User: How does a small protein grip a site that mixes greasy side chains, charged groups and an exposed strand edge? The target is a putative restriction endonuclease domain-containing protein from Oscillatoriales.

Target: MTETTVDKIRFTTADLDLLPEDGNRYEVINGDLFVTRSPHWNHNKVVGRLYSALDSWSLSDKGYGEAVLVPGIVFDQENAVEPDAVWVSDKNRLPQMLDEAGHLTEAPDLIIESLSPGSQHERRDREVKLKLYSVRGVREYWIVDWRTTKLEVYRRQTAKLTLVETLFPGDILRSHLLPGFELQLQIVFL

Starting 66-residue minibinder: MTRRERRRLRLRLRRARRRRLIRRILEAAADFLAENPDDPDVSIVYHSDTNELTAVTDDDDDDDED

Structure prediction before any mutation:
């Protein structure tokens, strides 16, 4: 029996132009829509401290690149995200990497996501987004969890991001993308 | 009306219908979040393969003892 039904909708990145300004975050991944509200104070705090360290390093004499909070990234017509922070190594290429709305259209070198609690949110960040970022060429992916005070470092080996370190407050965060960058992780969680 | 004009009209109507459906989905998601202000970890997923909205909360997933 062929029924007359409402067309199935696969969200596109163009559909995001219809969004109200309501403070929620809207992401499209493989045509599915993910809507989350403004995060907890501590989520923003840990992201802000990571961003501040990246920004300070980038502006230092030994630094380069540029860090940005909550940028829009449009990978293609069915994949657009708003990670908590990113870092791009080649600041001089940014004009070519941005679309007319000021969103990235290419993968940044580093993405930071702070976890929301719950098994479905953890699956999104550790499976769905991990796969997307791997396919798109992200070089490092940091997942920070302010509740358990840990930071997971995923690093691109050849074709995909793999977990290479799990760091705790007593550890120092380093990256080969950021020569000389050293951040005592305890500071992030204070 | 010419054949080309009819085709243009049909395309316009299809686009308008899709836009209305998307607005209803977005409004339903926003309304749900507004009605549940005390749960900061609630989120909404629209599943394109089933045309379903689902709400995900922190305490919905630990009820699986049998």

Advisor: It has to cover the nonpolar patches while giving buried polar groups hydrogen-bond partners. Here the binder's helix lies over target I9, F11 and L18, and its first strand pairs with target L33 and V35. All structures and effects here come from comparing computer predictions, with nothing measured.

User: Is Y46V/N51Y, with an edit in each binder strand, a stronger binder?

Advisor: No, it's predicted to be far weaker. Binder Y46 covers target I9 and F11, and both it and binder N51 hydrogen-bond to the I9 backbone. Valine cannot supply that side-chain bond, but the variant has no reliable modelled arrangement, so its contacts are unknown.

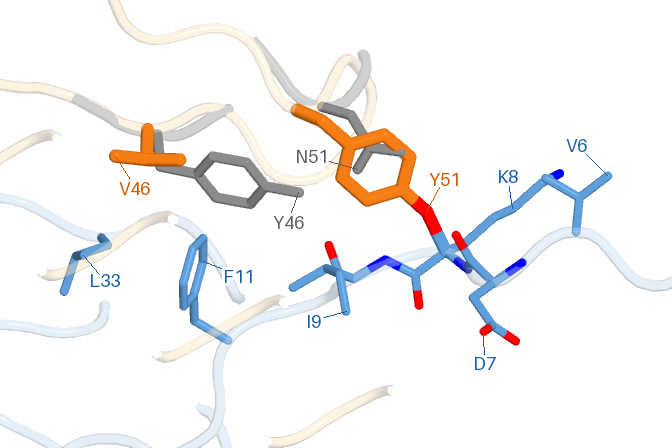
Y46V/N51Y near target K8, I9 and F11, with old side chains gray, new ones orange and target residues blue. Dashes in these pictures mark polar contacts in a single prediction; a bond that most other predictions lack is treated as absent in the text.

User: How does binding shift, if at all, with L26R/Y46W?

Advisor: It shifts downward in the prediction. Tryptophan keeps the tyrosine's contacts, including the bond to target I9. In the binder's helix, L26 nestles among target F11, L18, L19 and Y26, whereas arginine reaches only L19 and P20. Lost nonpolar cover is the likelier cause.

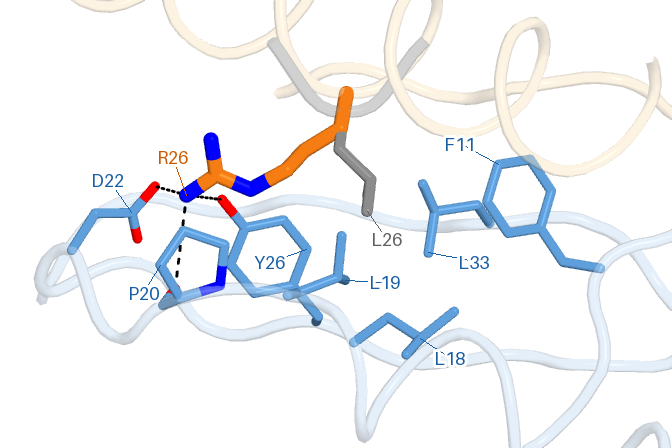
L26R beside target F11, L18, L19, P20 and Y26.

User: Does D39R/Y46L strengthen or weaken the complex?

Advisor: It greatly weakens the modelled complex. Binder loop residue 39 still bonds to target R37 through its backbone, though it now carries the same charge. Leucine keeps the strand pairing and target F11, but loses both the contact and the hydrogen bond with I9.

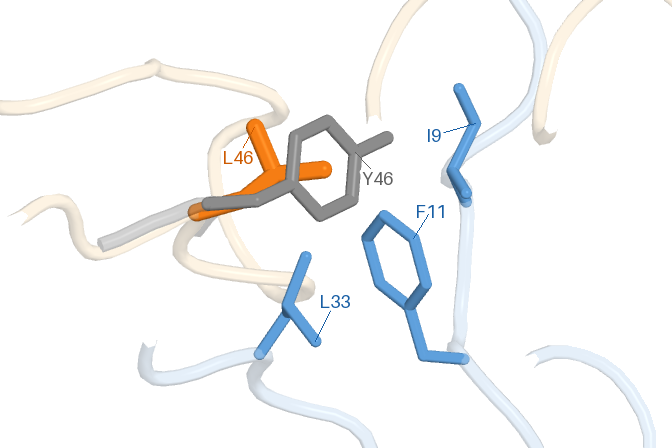
Y46L with target I9, F11 and L33.

User: Does L33M/S43M, in the binder's helix and first strand, compromise recognition?

Advisor: No, predicted recognition improves, and this becomes the incumbent. Binder M33 keeps target R37 and adds T36. M43 gives up serine's hydrogen bond to target H121 but extends its reach to Q120 and R124. Long, flexible side chains probably fill this area better, though neither edit can be credited alone.

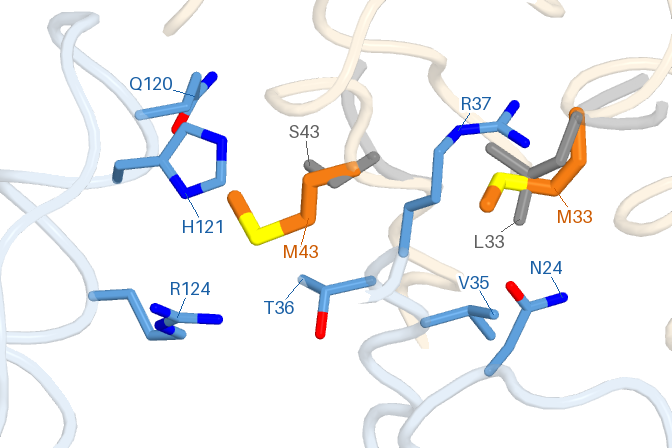
L33M/S43M among target T36, R37, Q120, H121 and R124.

User: Is I22V/Y46L bad news for binding?

Advisor: Yes, predicted binding suffers badly against the new incumbent. Leucine again lets go of target I9, and the shorter V22 in the binder's helix loses target F11. Y46L now appears in two large drops with different partners, making it the main suspect.

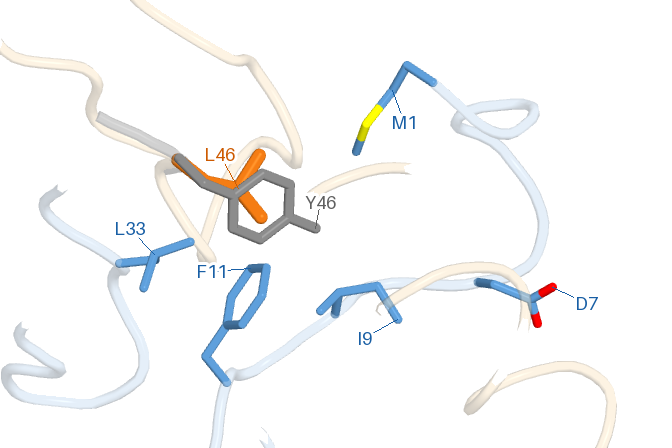
Y46L near target D7, I9, F11 and L33.

User: Is binding lower or higher after the helix edits L21T/I22V?

Advisor: Neither; it's predicted to be essentially the same, so the incumbent stays. Binder T21 still meets target I9, and V22 keeps I9, F11, D15 and L18. That tolerance points further toward Y46L as the cause of the previous drop.

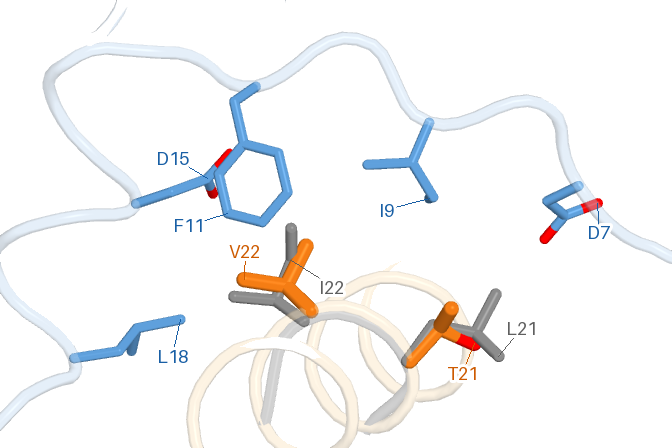
L21T/I22V facing target I9, F11, D15 and L18.

User: Is I44V/Y46M, both in the first strand, a stronger binder?

Advisor: No, it's expected to be weaker. The strand pairing survives, but binder V44 loses side-chain contact with target V35. M46 touches target F11 and L33 while leaving I9, which suggests that greasy bulk cannot replace tyrosine's hydrogen-bonding ring.

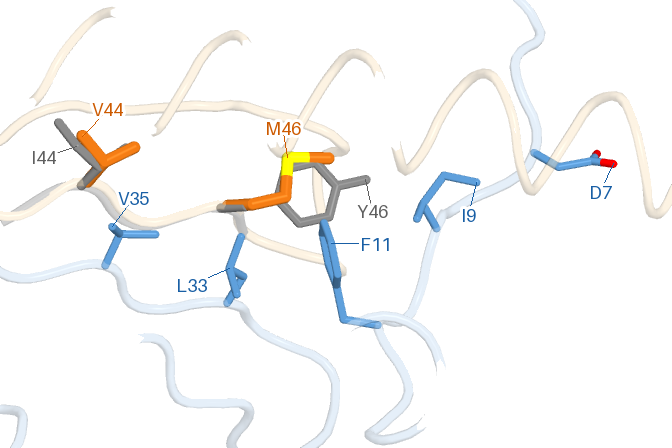
I44V/Y46M with target I9, F11, L33 and V35.

User: How does binding shift with F32Y/D39E, in the helix and the following loop?

Advisor: It shifts upward in the prediction, making this the incumbent. Binder residue 32 has no lasting target contact either way, and E39 keeps the backbone bond to target R37. Elsewhere, binder D41 and V56 gain backbone bonds to target Q120 and M43 reaches F34, while D41's salt bridge to target R147 goes. The edited residues' own contacts don't explain the gain, which may be indirect.

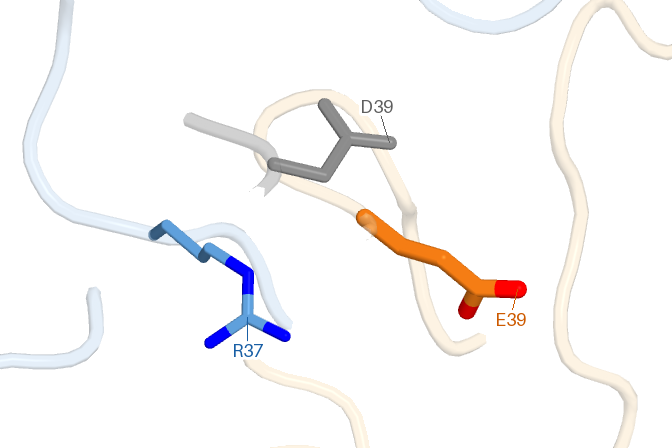
D39E beside target R37.

User: Does M33S/N51Y strengthen or weaken the complex?

Advisor: It weakens the predicted complex. Serine hydrogen-bonds to target R37 but gives up methionine's spread over N24, V35 and T36. Binder Y51 trades bonds to the target's D7 and I9 backbone for bonds to T5. The binder also shifts, pulling its L26 off target F11 and L18. Either edit could be responsible.

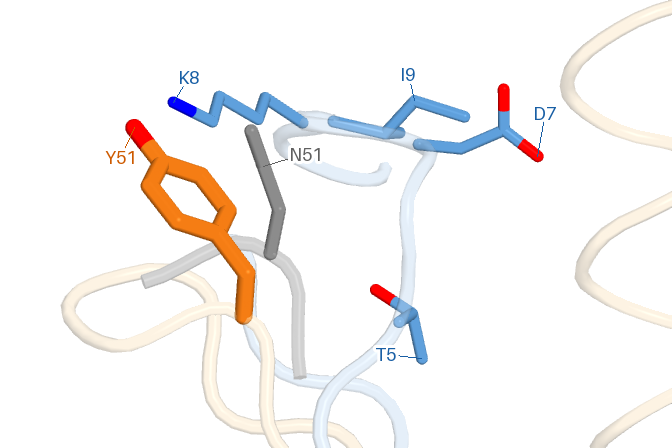
N51Y near target T5, D7, K8 and I9.

User: Does R17D/V56W, in the helix and second strand, compromise recognition?

Advisor: No, predicted recognition is about the same, and the incumbent stays. Binder R17 only grazes the target, while D17 sits near the like-charged target E3. W56 still rests against target Q120 but loses its backbone bond. New contacts from binder R15 to target T5 and V6 may compensate.

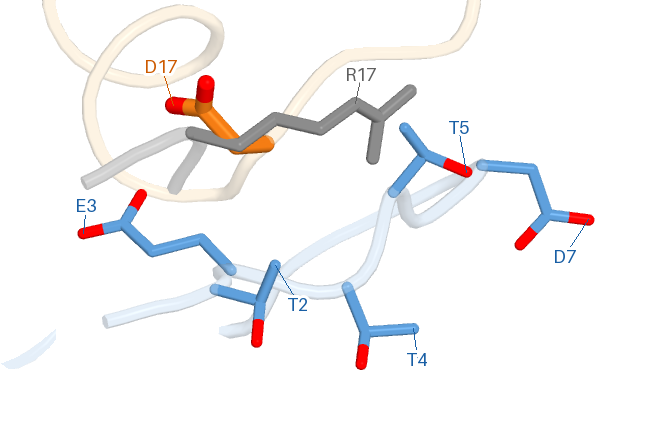
R17D near target T2, E3 and D7.

User: Is E39D/V45F bad news for binding?

Advisor: Yes, modelled binding suffers. In the binder's first strand, F45 keeps target F34 and adds D32, while the restored D39 still bonds to R37. However, binder D41, V56 and D58 lose their backbone bonds to target Q120, which may outweigh the larger ring's extra contact.

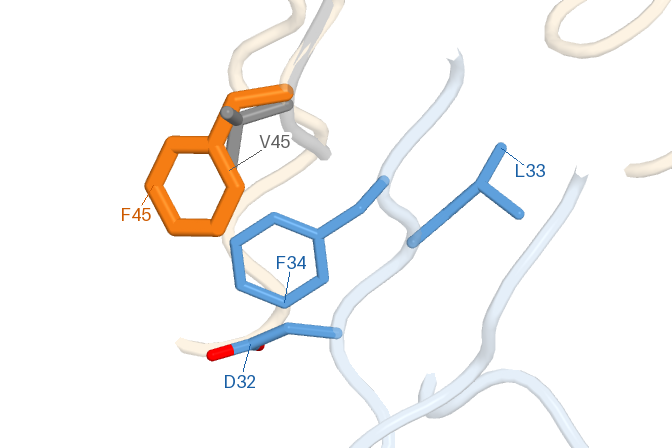
V45F with target D32, L33 and F34.

User: Is binding lower or higher after A29V/D58P?

Advisor: Neither; the prediction is essentially unchanged, so the incumbent stays. V29 in the binder's helix meets target V35 more fully than alanine. In the binder's tail, proline exchanges hydrogen bonds to target S119 and Q120 for contact with P117, keeping G118. The gains and losses seem to cancel.

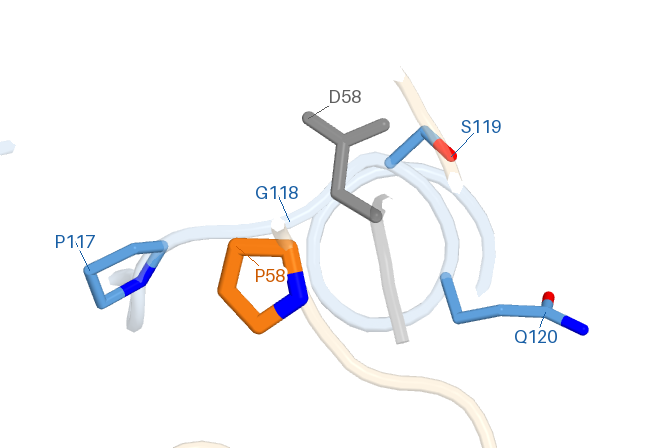
D58P along target P117, G118, S119 and Q120.

User: Is P40L/I44T a stronger binder?

Advisor: No, it's predicted to be weaker. Binder loop residue 40 only brushes target R37 either way. T44 keeps the strand pairing, but it and binder M33 lose side-chain contact with target V35, and bonds to Q120 disappear. A hydroxyl may suit this nonpolar spot poorly, or removing proline may loosen the loop.

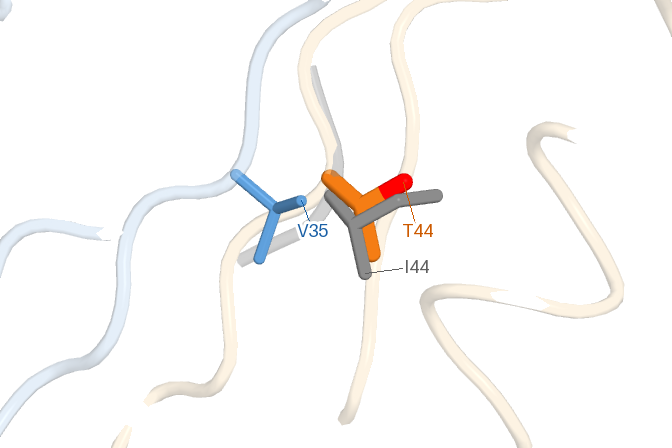
I44T beside target V35.

User: How does binding shift with the helix edits R23K/L26D?

Advisor: It shifts downward in the prediction. Binder residue 23 stays peripheral. D26 hydrogen-bonds to target Y26 but abandons F11 and L18 and lies near the like-charged target D22. Both charges have now accompanied a drop at this position, suggesting it needs a nonpolar side chain.

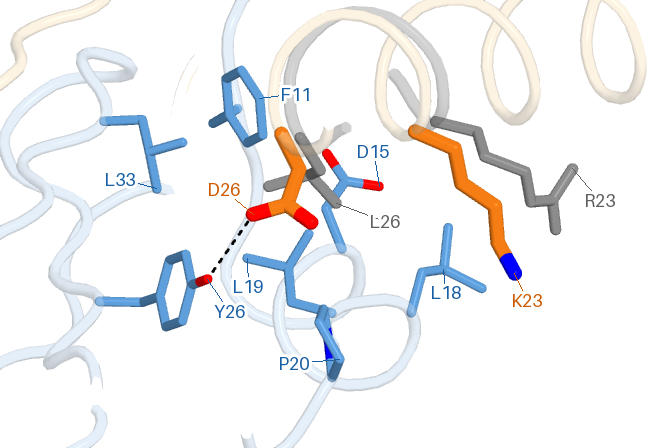
R23K/L26D near target F11, L18, L19, P20 and Y26.

User: Does R19K/D41V strengthen or weaken the complex?

Advisor: It weakens the computed complex. Binder K19 touches target L18 just as arginine does. In the binder's loop, V41 keeps target P117 and H121 but loses the backbone bond to Q120, as do binder V56 and D58. Branched valine may reshape the loop, though its effect isn't isolated.

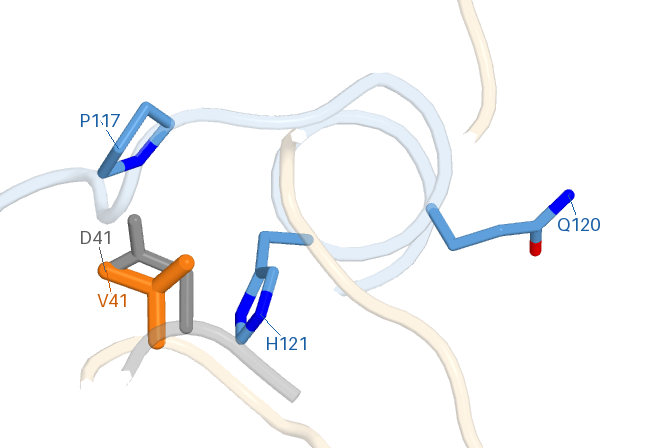
D41V with target P117, Q120 and H121.

User: Does R17E/I44V compromise recognition?

Advisor: No, predicted recognition is essentially unaffected, and the incumbent stays. Binder E17 makes no lasting contact, and V44 keeps the strand pairing without side-chain contact to target V35. That contact therefore looks dispensable, implicating Y46M in the I44V/Y46M drop and suggesting that P40L/I44T costs something more.

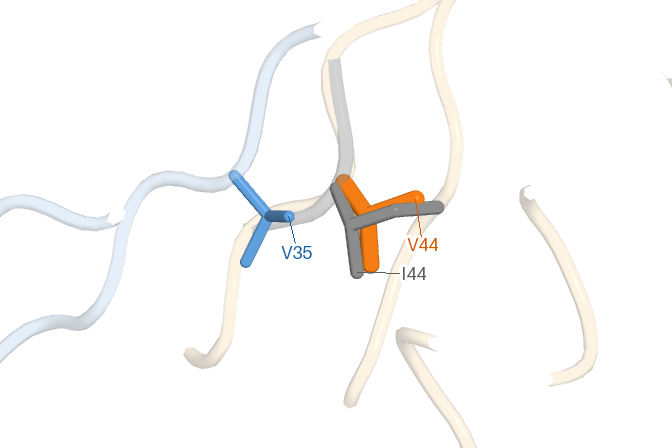
I44V next to target V35.

User: Which design comes out best, and what does this target want?

Advisor: The best carries F32Y/L33M/D39E/S43M and is predicted to bind better than the start, with a confidently modelled interface.

Its sequence: MTRRERRRLRLRLRRARRRRLIRRILEAAADYMAENPDEPDVMIVYHSDTNELTAVTDDDDDDDED

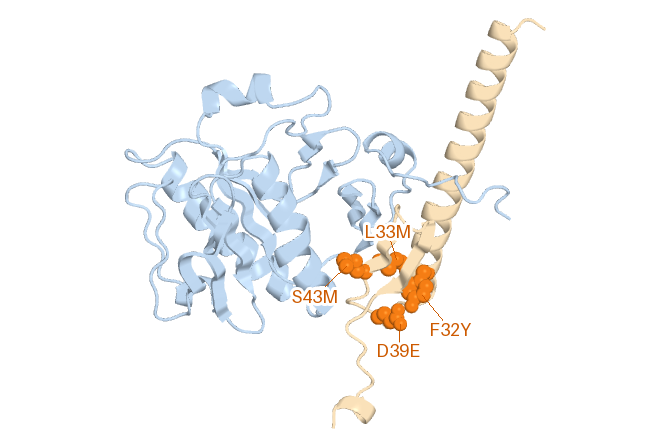
The whole final complex, with the target pale blue, the binder pale orange and changed side chains as orange spheres.

The predictions favor tyrosine at binder position 46, covering target I9 and F11 while hydrogen-bonding to the I9 backbone, and leucine at 26 against target F11, L18, L19 and Y26. They favor methionines at binder 33 and 43, spread across target T36, R37 and the Q120 to R124 helix. Binder 44 and 46 hold the strand pairing, with isoleucine or valine suiting 44. Y32 with E39 is favored as a pair, and keeping D41 and N51 preserves bonds to target Q120 and I9.

Binder positions 17, 21, 22, 29, 56 and 58 tolerate the substitutions in the neutral variants. The clearest things to avoid are aliphatic replacements for binder Y46 and a charge at binder 26, although every edit has a partner, so each single-residue preference remains an inference.